Substitutions in a nanobody against an HTH arsR-type domain-containing protein

The target is an HTH arsR-type domain-containing protein from Micrococcales.

Target sequence: MDTVRIVDLTAIFAALANPKRRRILASLREPERHYQPNPGIDMREMGVCVSQVSAHLGVSAATASQFLAQLRDVGLLTSQRIGKFTYYQRNDQQVQAVADAVQSSI

Starting nanobody, numbered sequentially along the chain: QVQLVESGGGLVQPGGSLRLSCAASRSLSSMVYIGWYRQAPGKERESVASHVRGRPPRYADSVKGRFTISRDNAKNTVYLQMNSLKPEDTAVYYCTTIEEGEDRKSWGQGTQVTVSS

Here is the predicted structure of the unmutated complex.
């Protein structure tokens, strides 16, 4: 179950103040159009792991992991461990909550 | 290996309903992923509904509003409620899970659903 976390706009804006982090979030609307699949994992169901993001953005695994954690820490992504890897999905409810907060508070 | 046994399939008229069950040999609380797939003759197996732990259920566009995935942890059973069934829903339906620590899906043997007048 995705949860809407309390919207802290300052933290949200800080998390989104990087074009590559915004690319991650946007691409996860339709991950199958942007990422190479892992065998046996349907990214529409499960999302993407660090190595897929690293390859997509052309950044190190450490950088990809940091970007994913920054987005998760403010609730814009959720994660689940599958085997040895952590998979990340877009939290559409939180993205909508942010949009609503922006519209109503600034 | 977790054992998954589907039941509840059968023949139903268009507009009818069926509830599929999937009994798991291990606790559903250890599953990070639970899903239902289907395969019609001559077609590729496709995801119908899935539930990743901690997220809302996801449904294929062709079944949204008609199908509901759910679970009963006390009975170690996953369900697929199928309403407003159409001939296009005719397929073998498979239950599938990923347990904590596993990196691939486990599959049941499937149950046939036939929707015909």

Every structure and every effect on binding described here is computed, and none is measured.

In trial 1, V52L in CDR2 is predicted to stabilize the complex. The binder's Val52 rests against the target's Met46 and Gln80. Leucine keeps both contacts and also reaches Gln89, although the binder's Tyr37 stops packing against the target's Glu45. The longer nonpolar side chain probably covers more of the target's strand surface, where glutamines offer methylene groups to lean on. Leu52 enters the working design.

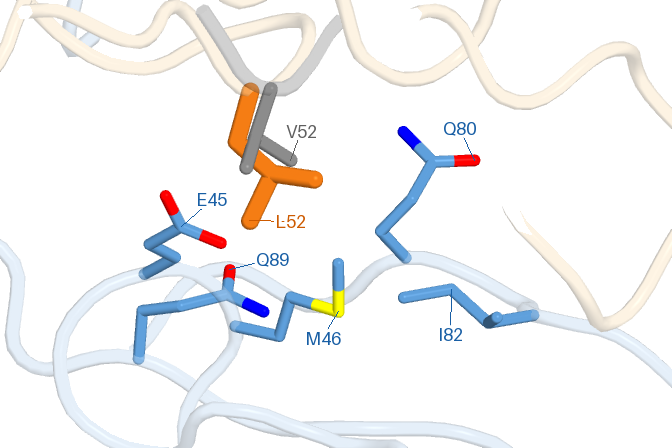
V52L beside target Glu45, Met46, Gln80, Ile82 and Gln89, with the old side chain gray, the new one orange and target residues blue. The close-ups each come from a single predicted structure, whose polar contacts are dashed; only those that persist from model to model count as bonds in the text.

Trial 2 makes S50P, also in CDR2, and the variant is expected to be a weaker binder. Serine and proline both lie against the target's Glu45, so the contacts do not explain the difference. Proline lacks both a hydroxyl and a backbone NH, which may suit it poorly to this site beside a carboxylate. Ser50 stays.

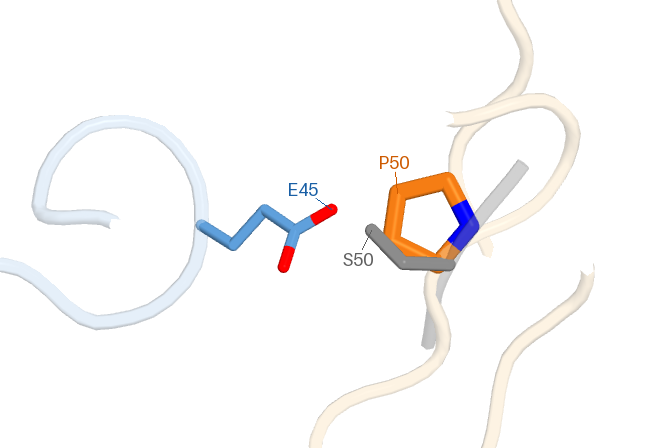
S50P beside target Glu45.

Trial 3 combines M31F+L52I+P57I across CDR1 and CDR2, a set computed to be strongly unfavorable. The variant cannot be placed reliably on the target. The binder's Met31 and Pro57 have no consistent target contacts to lose, whereas Leu52 touches Met46, Gln80 and Gln89. That makes position 52 a suspect, but this trial alone cannot separate the substitutions, and none is kept.

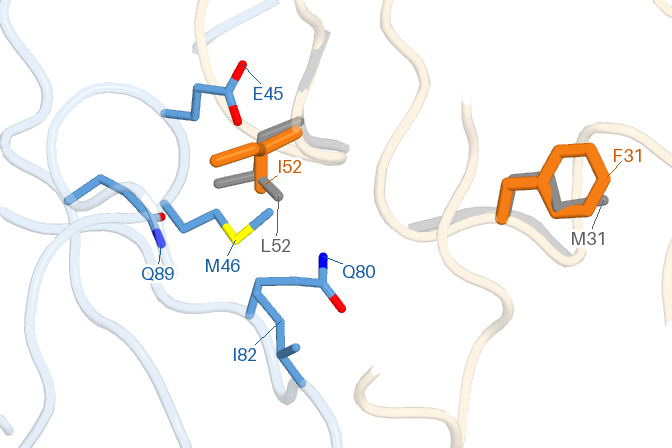
L52I and M31F overlaid on the earlier design's pose, near target Glu45, Met46, Gln80, Ile82 and Gln89.

With R53T in CDR2, the nanobody of trial 4 is predicted to bind more weakly. Arg53 only grazes the target's Gln80, and threonine makes similarly faint contact with Gln80 and Met1. The clearer change is nearby, where the binder's Val32 loses its contact with Gln80. Arginine may help hold the neighboring loops in position, and it is retained.

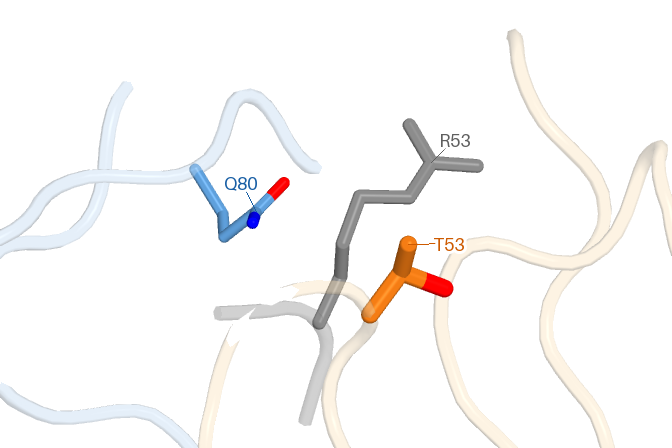
R53T beside target Gln80.

Trial 5 tests I98L in CDR3, which is expected to hurt considerably. The binder's Ile98 sits against the target's Met46, while the leucine variant has no dependable binding arrangement. The two side chains are equally large and similarly nonpolar, so the position of the branch probably matters. Ile98 remains.

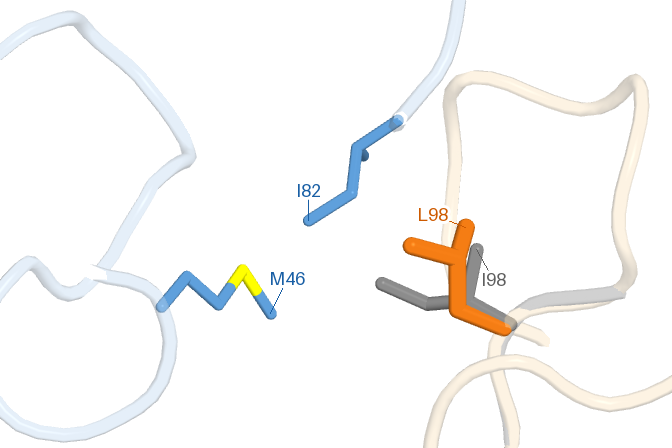
I98L overlaid on the earlier design's pose, near target Met46 and Ile82.

In trial 6, L52I on its own is predicted to destabilize the complex greatly. Leucine's contacts with the target's Met46, Gln80 and Gln89 give way to an uncertain placement of the whole binder. This substitution is thus sufficient for a loss like that of trial 3. Isoleucine, like the original valine, branches next to the backbone, and its extra carbon may not fit where leucine's more distant fork does. Leucine is kept.

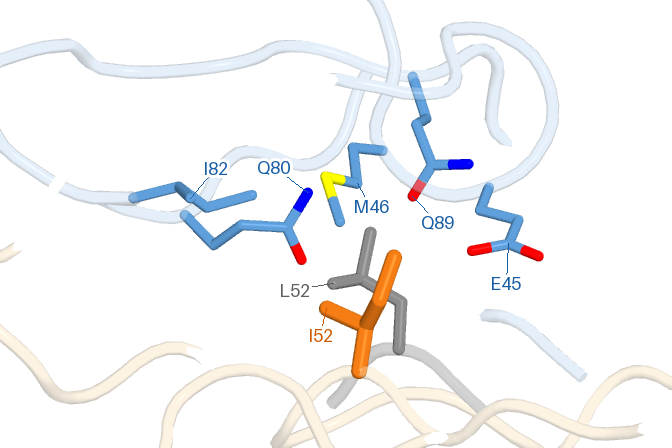
L52I beside target Glu45, Met46, Gln80, Ile82 and Gln89.

Trial 7 introduces S50D+D103K+K105W in CDR2 and CDR3, and the result is expected to be a much weaker binder. No trustworthy complex emerges. In the working design, Ser50 touches the target's Glu45, Lys105 forms a salt bridge with it, and Asp103 brushes Ile82 and Gly83. Adding a negative charge near Glu45 while removing a positive one could be costly, as could tryptophan's bulk, but no single cause is isolated. The set is dropped.

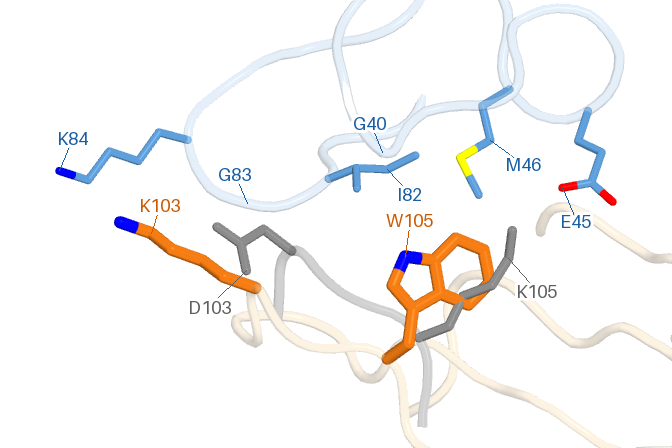
K105W and D103K overlaid on the earlier design's pose, near target Gly40, Glu45, Met46, Ile82, Gly83 and Lys84.

R55Y, the CDR2 substitution of trial 8, is computed to be highly unfavorable. The binder's Arg55 forms a salt bridge with the target's Asp2, lies against Asp2 and Gln89, and hydrogen bonds to the backbone of Arg90, while its own backbone bonds to that of Met1. With tyrosine, the binder's position becomes uncertain. A rigid, neutral ring probably cannot replace a flexible cation that donates several hydrogen bonds. Arg55 stays.

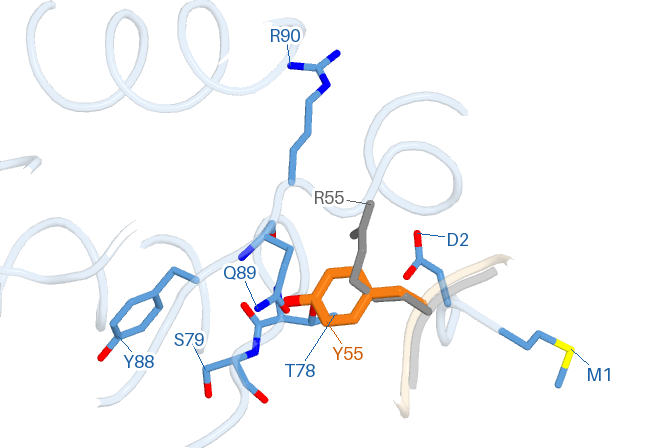
R55Y overlaid on the earlier design's pose, near target Met1, Asp2, Thr78, Ser79, Tyr88, Gln89 and Arg90.

Trial 9 makes K105L in CDR3, and this variant is predicted to bind much more tightly. Lysine's salt bridge to the target's Glu45 disappears. Leucine instead nestles against Met46, and its backbone hydrogen bonds to that of Gly40. Other binder residues adjust: Tyr37 moves its hydrogen bond from Glu45 to Asp42, Ser50 trades packing for a hydrogen bond to Glu45, Ser47 settles against Glu45, and Leu52 leaves Met46. Covering methionine with a nonpolar group, while other donors satisfy the glutamate, appears to be worth more than the salt bridge. Leu105 joins the working design.

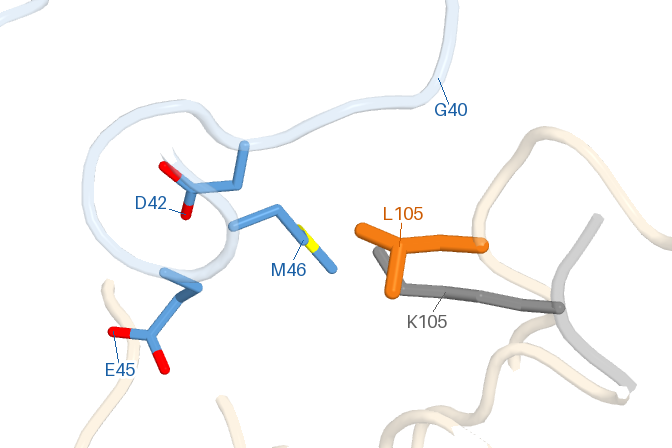
K105L beside target Gly40, Asp42, Glu45 and Met46.

In trial 10, the neighboring R104T is expected to hurt substantially. Arginine and threonine both touch the target's Gly40, so the local contacts offer no explanation. The losses lie elsewhere, as the binder's Val32 and Arg53 stop packing against Gln80, and Leu52 against Gln89. Position 104 may influence how the whole nanobody sits. Arg104 is retained.

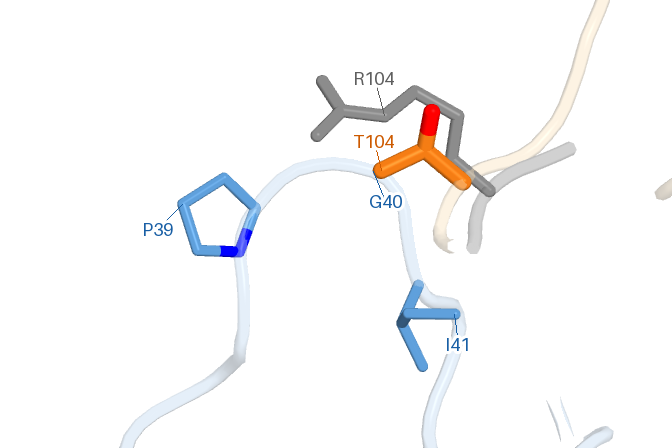
R104T beside target Pro39, Gly40 and Ile41.

Trial 11 reverses the charge there with R104E, which is predicted to destabilize the complex severely. Arginine's contact with the target's Gly40 is replaced by no well-defined binding mode. Repulsion from nearby acidic residues is possible, but neutral threonine also fares badly, suggesting that arginine's length or positive charge is itself useful. The working design is unchanged.

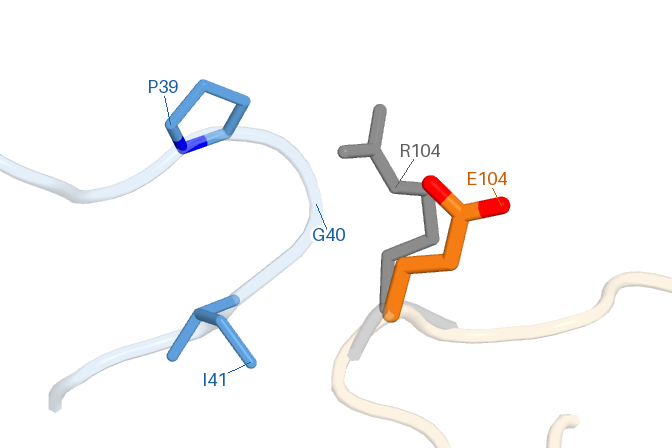
R104E overlaid on the earlier design's pose, near target Pro39, Gly40 and Ile41.

R53S, in trial 12, gives a CDR2 variant expected to be a weaker binder. In the current working design, Arg53 lies against the target's Gln80 and hydrogen bonds to it through the binder's backbone, whereas serine makes only glancing contact. The binder's Leu52 and Arg55 both lose Gln89, and Arg55 shifts its hydrogen bond from the backbone of Arg90 to that of Ser79. As with threonine, a short side chain seems to unsettle the surrounding contacts, so Arg53 stays.

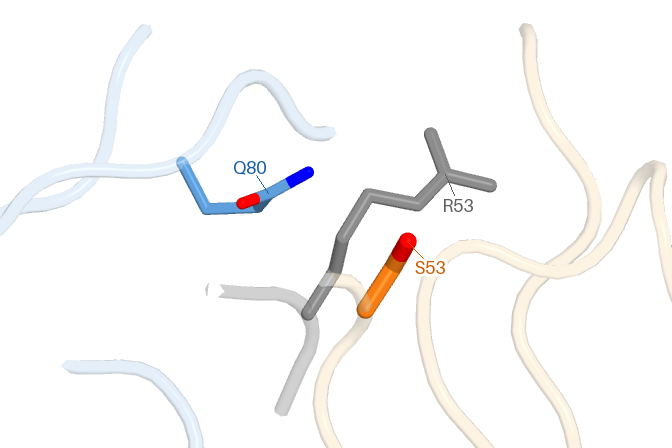
R53S beside target Gln80.

Trial 13 joins L52S+R55T+D103Y in CDR2 and CDR3, and the combination is predicted to bind far more weakly. Ser52 hydrogen bonds to the target's Gln80 but gives up leucine's packing against Gln80 and Gln89. Thr55 keeps none of arginine's contacts, here with Thr78, Gln89 and Arg90. Tyr103 reaches the target's Asn38 and Phe85, where aspartate had only skimmed the surface around Ile41 and Ile82. The binder also shifts, its Val32 leaving Gln80 and its Tyr33 leaving Glu45. The new contacts apparently cannot repay these losses, though blame cannot be apportioned. Nothing is carried forward.

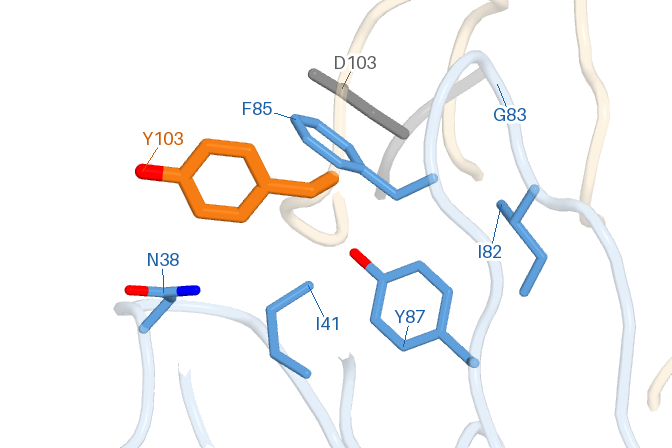
D103Y beside target Asn38, Ile41, Ile82, Gly83, Phe85 and Tyr87.

Trial 14 applies L52I with Leu105 now present, and it is again computed to be strongly unfavorable. Leu52 here contacts the target's Gln80 and Gln89, and the isoleucine variant again lacks a credible placement. The preference for leucine therefore persists even when it no longer touches Met46, and Leu52 remains.

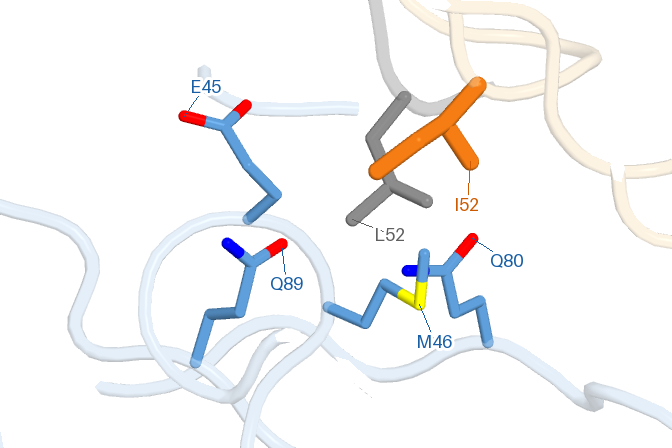
L52I beside target Glu45, Met46, Gln80 and Gln89.

In trial 15, Y33F+G54D+P56Y in CDR1 and CDR2 is expected to help. Phe33 forfeits tyrosine's hydrogen bond to the target's Glu45 but still lies against Glu45 and Met46. Gly54 had only grazed the target's Thr3, and Pro56 its Thr3 and Gln93. Now Asp54 makes main-chain hydrogen bonds with the backbone of Met1 and Asp2, while Tyr56 covers Met1, Asp2 and Thr3 and bonds to Asp2 through its own backbone. Replacing proline frees an NH and adds a broad ring, which plausibly helps engage the target's N terminus, but the credit belongs to the set. All three enter the working design.

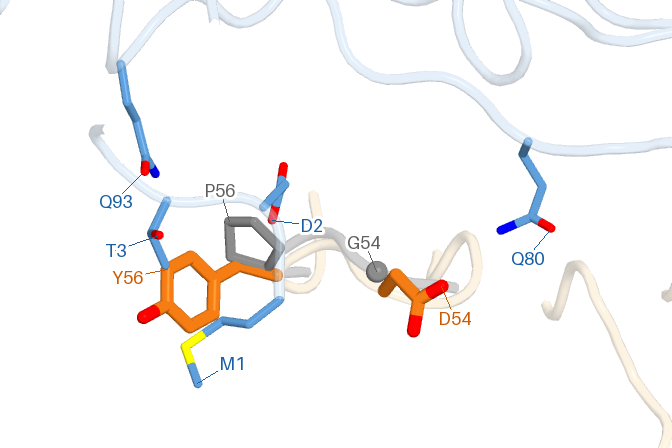
P56Y and G54D beside target Met1, Asp2, Thr3, Gln80 and Gln93.

Trial 16 changes each CDR with V32I+S50G+I98T, and the variant is expected to be a far weaker binder. Its position on the target cannot be established. In the working design, Val32 touches the target's Gln80, Ser50 hydrogen bonds to Glu45, and Ile98 rests against Met46 and Ile82. Added bulk, a missing hydroxyl or a polar group in a nonpolar patch could each contribute. The set is discarded.

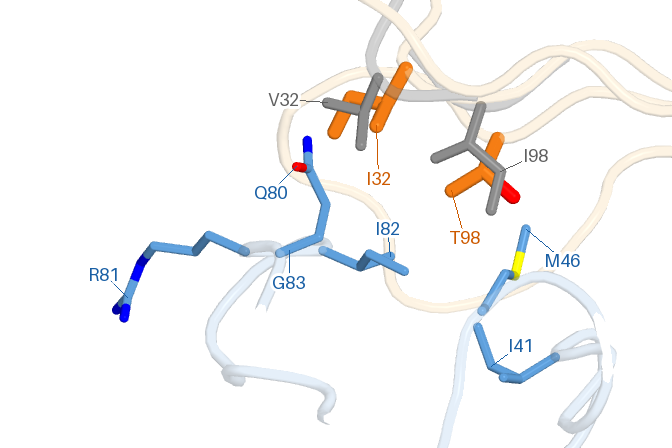
V32I and I98T near target Ile41, Met46, Gln80, Arg81, Ile82 and Gly83.

The best design overall carries Y33F+V52L+G54D+P56Y+K105L. It has a confidently modelled interface and is predicted to bind much more tightly than the starting nanobody.

Final sequence: QVQLVESGGGLVQPGGSLRLSCAASRSLSSMVFIGWYRQAPGKERESVASHLRDRYPRYADSVKGRFTISRDNAKNTVYLQMNSLKPEDTAVYYCTTIEEGEDRLSWGQGTQVTVSS

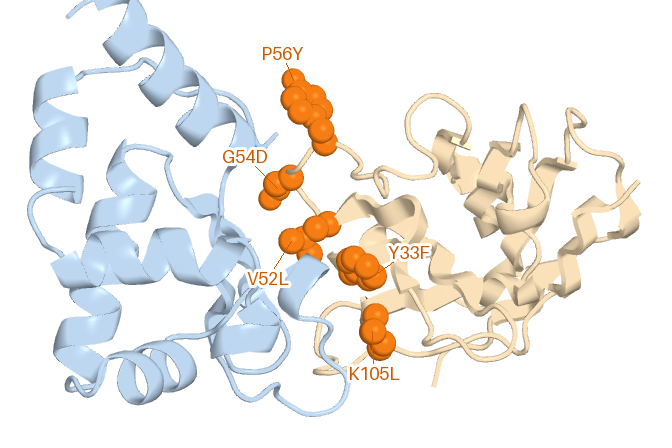
The final complex, with the target pale blue, the binder pale orange and side chains that differ from the start as orange spheres.

The predictions favor a binder that covers the target's Met46 with nonpolar side chains, here Phe33, Ile98 and Leu105, with Ile98 also meeting Ile82. Next to this patch, the target's acidic residues suit hydrogen bond donors: the binder's Ser47, Ser50 and Arg58 serve Glu45, and Tyr37 serves Asp42. Along the target's strands, the models favor Val32 and Arg53 against Gln80, Leu52 spanning Gln80 and Gln89, and a long, cationic Arg55 reaching Gln89, the Arg90 backbone and Asp2. The target's loops are held largely by backbone hydrogen bonds, from Asp54 and Tyr56 to the N terminus, Glu102 to Gly83, and Leu105 to Gly40.

The predictions argue against exchanging leucine and isoleucine at binder positions 52 and 98, placing proline at 50 or tyrosine at 55, and shortening the arginines at 53 and 104. At 105, they favor leucine against the target's Met46 even at the price of a salt bridge.